A binder for this site on the bacterial toxin RelE faces a mixed chemical problem: exposed hydrophobic side chains lie among polar and positively charged ones, and covering the former risks stripping water from the latter.

Target sequence: MRVISRKILRDFYSIPKYSDSKIPIEVWFKETSKAFWKSPSDIKEKYRNASFLKDNRIIFNIHGNKYRLIVKIHYNLQTVFIRFIGTHEQYDKIDAEVI

Starting minibinder, 93 residues: MRLEFNFPGNVSKDGRLNAMEVTIIRPGIVRLSPELDEEIEEEEVIDVFISGAKGVIKNPKSSKKQRKLAKQVYKSLKKAKKSGANSFRTILQ

Predicted starting complex, target first:
């Protein structure tokens, strides 16, 4: 799938206190970039702990429960939009259904 | 301004190809409707359509007609990207 934008991910893990997110984020990015996901079931098979919201929004747990990655998926376009990447505390301050 | 594209992956429940609308939000930024409610850079539009065309080609639920059109669209978009073109209306007609 096409992931938009890798820059958001790179900017996050380049922050020194979030540097332990680099390898888990890069693993997720490589897997997602190569993936052909047709439905939520395809994603659940790979990422059992992901949360599925309305409007094809998905919350991934990155590096255990330390980080949250929110995306919006467009299956018909095979495109994934990065909406949010942050710590658990940062995630508590946003609305995952609208970000 | 709104532009319409007939994209082979945008199929209604009755099996017809639906137009995808490209709306210029501001200089260099567009929205793809009805499927994208997000702003994207105009130069990323070709990559989004390339990804979607590959998806139609790979999808076992695609009809022969959709798959043939998607292969034509994919080839045209790859050629246009290589040459630096950014107009998609002619390619999708």
């Amino acid at each position: 799938m096409r992931v938009i934008s890798r820059k958001i991910l790179r900017d996050f893990y380049s922050i020194p206190k979030y540097s332990d997110s680099k390898i888990p984020i890069e693993v997720w990015f490589k897997e997602t970039s190569k993936a052909f996901w047709k439905s939520p079931s395809d994603i659940k098979e790979k990422y059992r702990n992901a949360s599925f919201l309305k409007d094809n929004r998905i919350i991934f747990n990155i590096h255990g429960n330390k980080y949250r990655l929110i995306v919006k998926i467009h299956y018909n376009l095979q495109t994934v939009f990065i909406r949010f990447i942050g710590t658990h505390e940062q995630y508590d301050k946003i609305d995952a259904e609208v970000i | 301004m709104r532009l319409e594209f007939n994209f082979p992956g945008n199929v209604s429940k009755d099996g017809r190809l639906n137009a995808m609308e490209v709306t210029i939000i501001r200089p260099g930024i567009v929205r793809l409707s009805p499927e994208l409610d997000e702003e994207i850079e105009e130069e990323e539009v070709i990559d989004v359509f390339i990804s979607g065309a590959k998806g139609v080609i790979k999808n076992p639920k695609s009809s022969k007609k959709q798959r043939k059109l998607a292969k034509q669209v994919y080839k045209s978009l790859k050629k246009a990207k290589k040459s630096g073109a950014n107009s998609f209306r002619t390619i999708l007609q």

All structures and binding outcomes here are computed, so read them as predictions rather than measurements.

## Round 1: positions 19, 44 and 66

Q: In the binder's first helix, E44 rests against target I4, while A19 and Q66 have no steady partner. What do A19V, E44V and Q66E do together?

A: Predicted affinity is much lower, and the starting design remains the running best. No reliable complex emerges. Shortening E44 may lose useful packing, but its effect is not isolated.

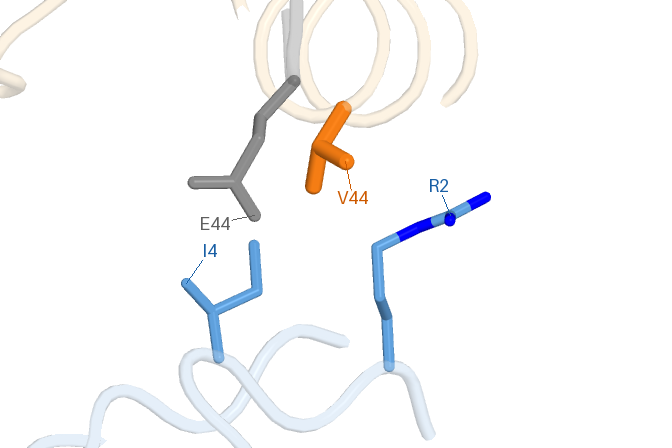
E44V beside target R2 and I4, with the old side chain gray, the new one orange and target residues blue. Throughout, dashed lines are the polar contacts of just the one model drawn; the text goes by what most predictions agree on, which may be fewer bonds.

## Round 2: positions 35, 48 and 52

Q: Binder E35 touches target N76, V48 touches target L77, and G52 shares a backbone hydrogen bond with that leucine. How do E35P, V48L and G52S fare?

A: They come out far behind in the prediction and are dropped. The binder's placement becomes uncertain; larger side chains at 48 and 52 may hold its helix away from the target backbone.

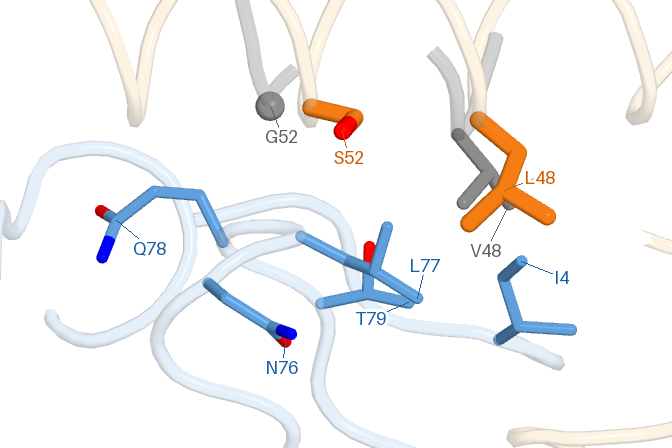
V48L and G52S near target N76, L77 and Q78.

## Round 3: positions 38, 47 and 51

Q: Binder E38 and D47 form salt bridges with target R83 and R2, respectively, and S51 hydrogen-bonds to the backbone of target R2 and Q78. What follows from E38K, D47N and S51L?

A: The set is expected to reduce affinity sharply and is discarded. No dependable pose results, plausibly because it reverses one charge, erases another and removes a hydroxyl.

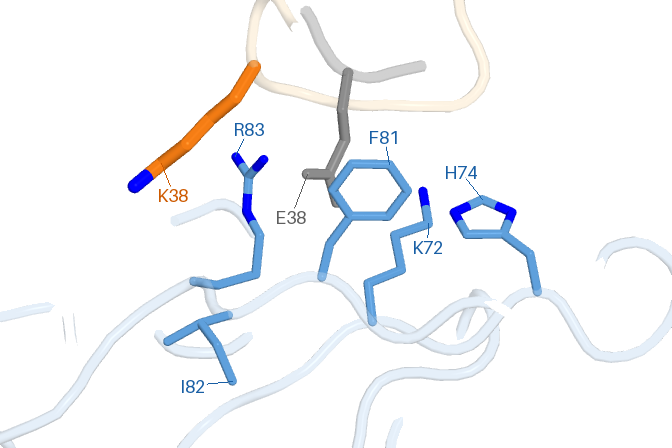
E38K laid onto the earlier pose, near target K72, H74, F81 and R83.

## Round 4: positions 7 and 36

Q: Binder strand residue F7 meets target L77, and loop residue L36 covers target H74, L77 and F81. What about F7I with L36M?

A: The pair is predicted to be beneficial and enters the running best. I7 only grazes target L77, while M36 keeps leucine's partners. Flexible methionine may fit them more comfortably, though the contacts do not explain the gain.

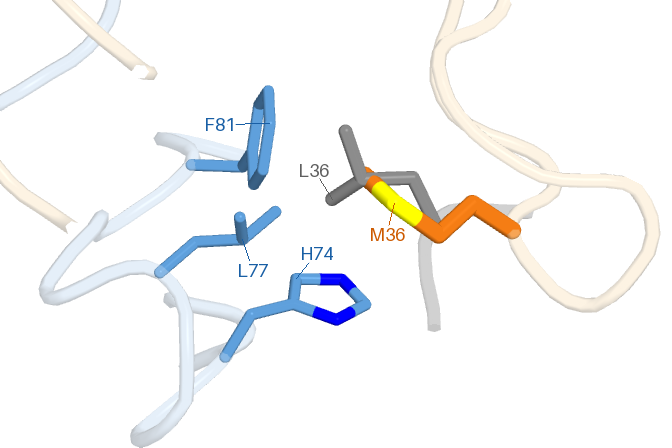
L36M beside target H74, L77 and F81.

## Round 5: positions 10, 36 and 55

Q: Binder M36 now covers that patch, while N10 brushes target N76 and G55 skims target F36 and Q78. How do N10E, M36N and G55M compare?

A: They fall far behind in the prediction and are left out. With no trustworthy complex, one can only infer that short, polar asparagine covers the patch poorly, or that methionine crowds position 55.

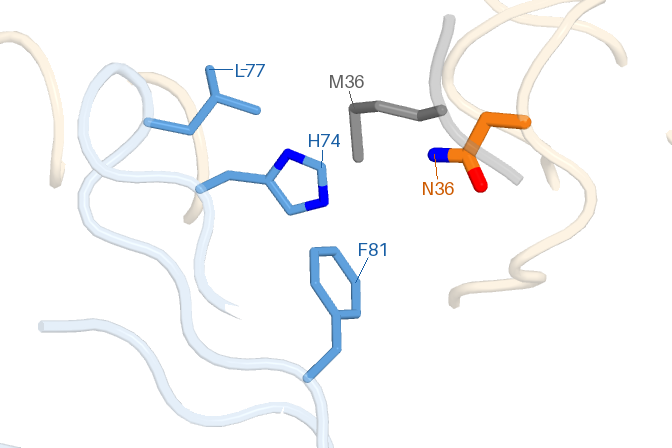
M36N laid onto the earlier pose, beside target H74, L77 and F81.

## Round 6: positions 48 and 92

Q: Binder V48 leans on target L77, and strand residue L92 has no stable target contact. What happens with V48L and L92N?

A: The pair is predicted to be strongly deleterious and is dropped. The binding geometry is unresolved. Leucine may be too long at 48, or asparagine may weaken the binder's fold.

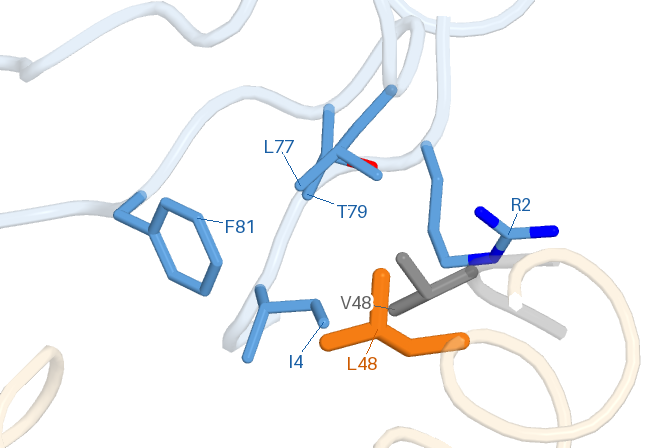
V48L near target I4, L77, T79 and F81.

## Round 7: positions 38, 51 and 58

Q: In the running best, E38 pairs with target K72 and R83, hydrogen-bonds to target H74 and lies against target F81. Binder S51 bonds to the target backbone, and K58 touches target F36. What do E38T, S51Y and K58V bring?

A: Much lower predicted affinity, so none is kept. The binder has no convincing placement. Threonine cannot form salt bridges, and tyrosine probably needs more room than serine leaves.

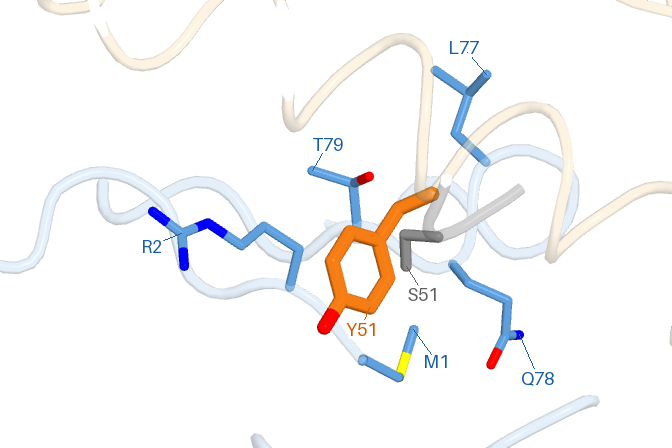
S51Y near target R2, L77 and Q78.

## Round 8: positions 36, 38 and 51

Q: Binder M36 covers target L77 and F81, E38 engages the nearby positive charges, and S51 bonds to the target backbone. How do the substitutions M36S, E38T and S51D fare?

A: They are expected to reduce affinity greatly and are set aside. No clear pose emerges. Lost packing and salt bridges may contribute, and charged aspartate cannot donate serine's hydrogen bond.

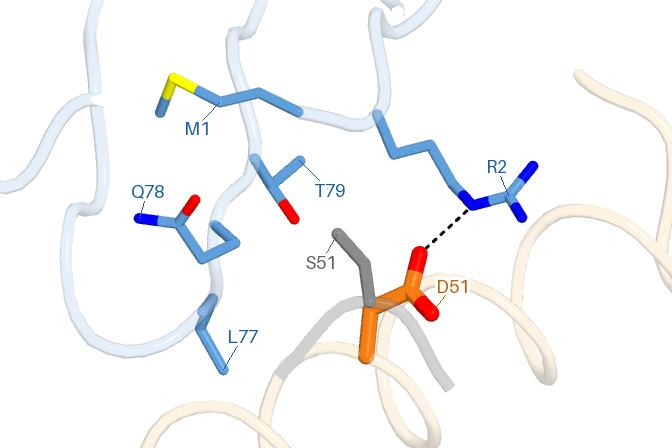
S51D near target R2, L77 and Q78.

## Round 9: positions 38 and 59

Q: Binder E38 touches the rings of target H74 and F81 besides forming salt bridges, and loop residue N59 meets target F36. What do the more hydrophobic E38W and N59L do?

A: They come out far behind in the prediction and are discarded. The interface is uncertain, but tryptophan's extra surface seems unlikely to replace the charge pairing.

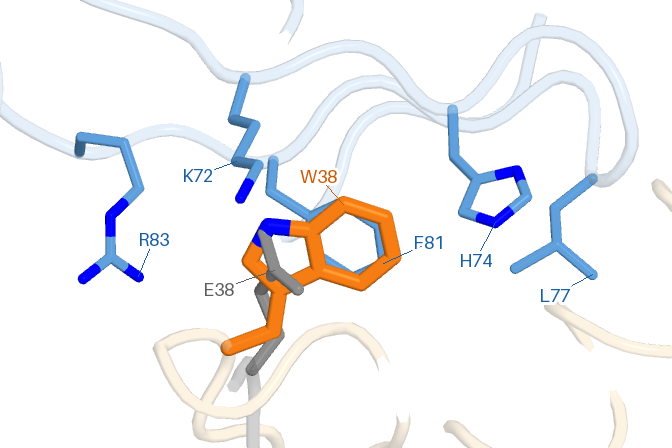
E38W among target K72, H74, F81 and R83.

## Round 10: positions 36 and 48

Q: Binder M36 and V48 both touch target L77. What is the effect of M36I and V48L, which keep both hydrophobic?

A: Predicted affinity is far lower, and the running best stands. No reliable pose is found. Shape probably matters, whether through isoleucine's branching near the backbone or leucine's added length.

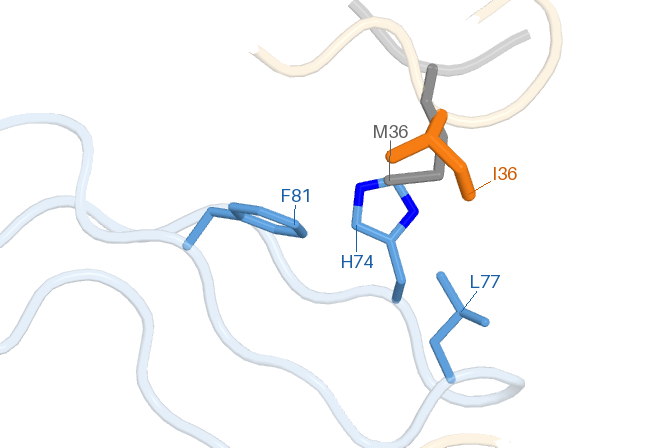
M36I beside target H74, L77 and F81.

## Round 11: positions 34, 60 and 85

Q: Binder P34, in a strand, and A85, in a loop, lack steady target contacts, while P60 grazes target K38. What comes of P34V, P60E and A85K?

A: They are expected to enhance affinity, and all join the running best. V34 now meets target L77, while E60 and K85 have no steady partner. Binder N18 gains contact with target N76, but M20 loses target L77 and M36 loses target H74 and L77. Valine suits strands and adds packing, making it a likely, though unproven, contributor.

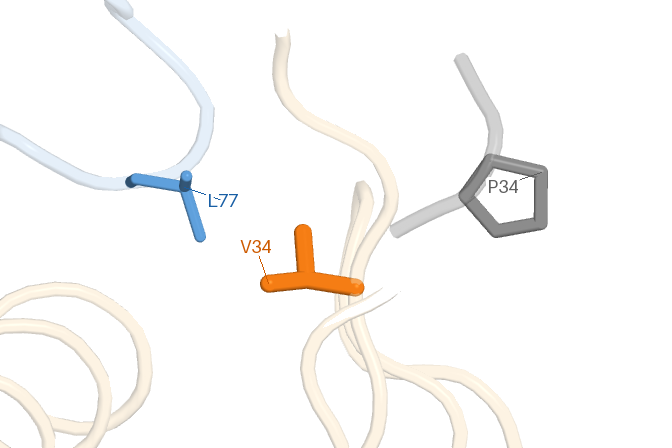
P34V beside target L77, with the old binder laid onto the new pose.

## Round 12: positions 19 and 38

Q: Binder loop residue A19 lightly touches target N76 and L77, and E38 still bridges target K72 and R83. How do A19I and E38K fare?

A: They are predicted to be highly deleterious and are dropped. The complex is poorly defined. Lysine would probably repel the target's positive charges, although isoleucine may also contribute.

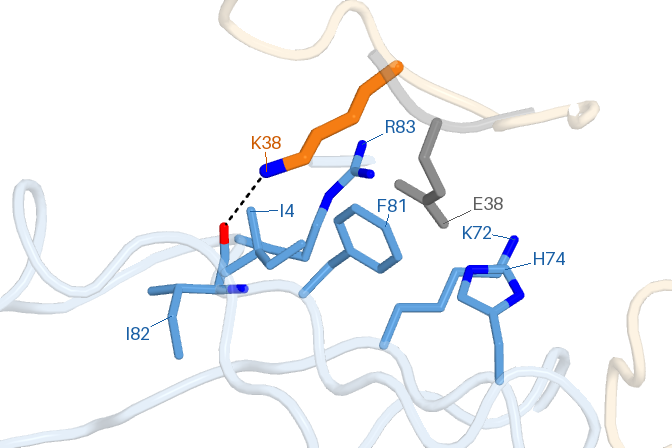
E38K among target K72, H74, F81 and R83.

## Round 13: positions 7 and 19

Q: Binder I7 now has no steady target contact, and A19 only skims target N76 and L77. What about I7F, which restores the original residue, with A19V?

A: This design comes out ahead in the prediction and becomes the running best. V19 settles against target N76 and L77, while F7 gains no steady partner. Binder D37 loses a salt bridge to target K72, and I40 loses contact with target I4. Valine's fuller packing may explain the gain, suggesting that round 1 suffered from its other substitutions or its different background.

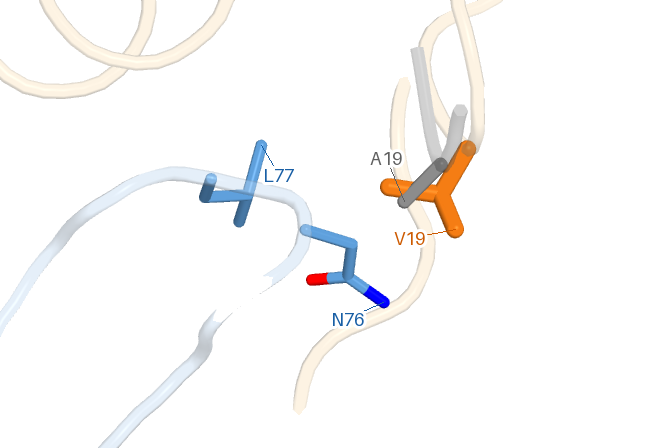
A19V beside target N76 and L77.

## Round 14: positions 48 and 92 revisited

Q: Binder V48 now makes only glancing contact with target L77 and T79. What do V48L and L92N do in this setting?

A: Predicted affinity is again much lower, and neither is kept. No credible pose appears. Every variant carrying V48L fares badly, hinting at limited room, but that substitution is never tested alone.

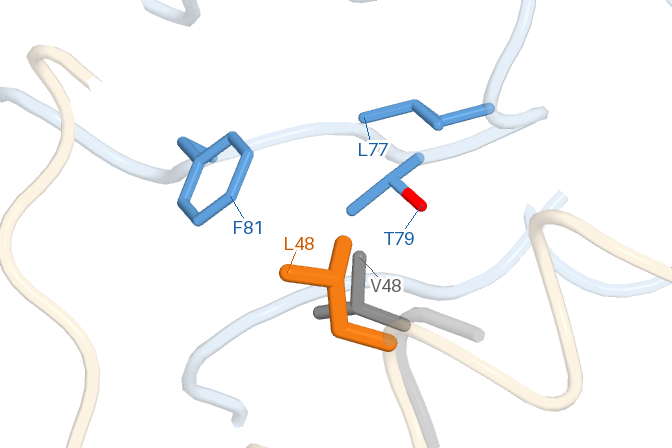
V48L near target L77, T79 and F81.

## Round 15: positions 38 and 55

Q: Binder E38 reaches target K72, H74 and R83, while helix residue G55 brushes target F36 and Q78. What follows from E38D and G55Q?

A: The pair is expected to reduce affinity steeply and is left out. The binder's position is uncertain. Aspartate keeps the charge but may lack the reach, or glutamine may crowd the helix face.

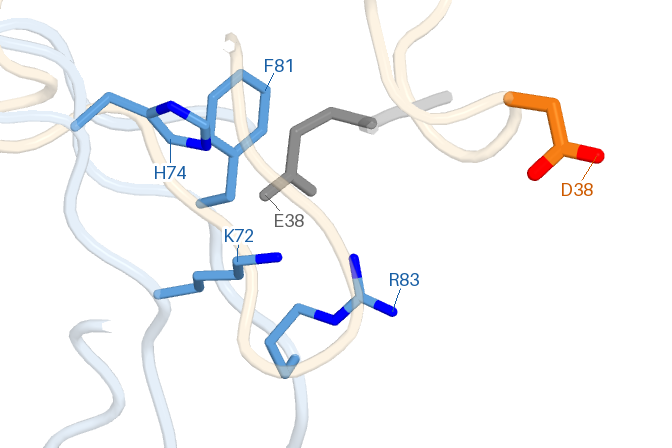
E38D laid onto the earlier pose, near target K72, H74, F81 and R83.

## Round 16: positions 40 and 60

Q: In the binder's loops, I40 rests on target F81 and E60 now grazes target K38. How do I40R and E60F compare?

A: They land far behind in the prediction, leaving the running best unchanged. No dependable complex results. Arginine may sacrifice hydrophobic packing while bringing positive charge near target R83.

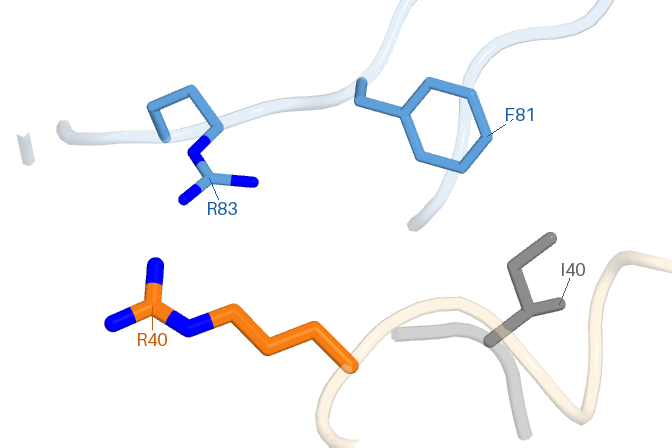
I40R laid onto the earlier pose, near target F81 and R83.

## What this target wants

The overall best design comes from round 13 and is far ahead of the start in the prediction, with a confidently modelled interface. It carries A19V, P34V, L36M, P60E and A85K.

Final sequence: MRLEFNFPGNVSKDGRLNVMEVTIIRPGIVRLSVEMDEEIEEEEVIDVFISGAKGVIKNEKSSKKQRKLAKQVYKSLKKAKKSGKNSFRTILQ

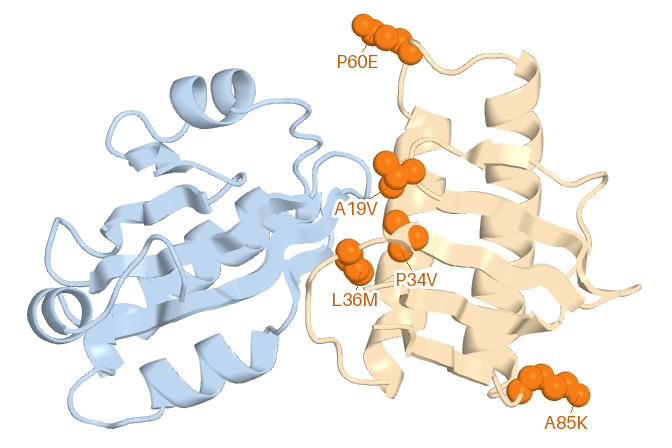
The final complex, with the target pale blue, the binder pale orange and side chains that differ from the start as orange spheres.

The predictions favor hydrophobic cover for target L77, supplied by binder V19, M20 and V34, and for target F81, supplied by M36 and I40. Beside this patch, they favor glutamate at binder position 38, with the charge and length to engage target K72, H74 and R83.

Along the binder's first helix, the favored design keeps D47 paired with target R2, E44 against target I4 and K58 against target F36. Small S51 and G52 hydrogen-bond to the target backbone around L77 and Q78.

The predictions disfavor designs that replace binder E38, enlarge positions 48, 51, 52 or 55, put short polar residues or isoleucine at 36, or place arginine at 40. Because every round combines substitutions, each of these preferences remains an inference.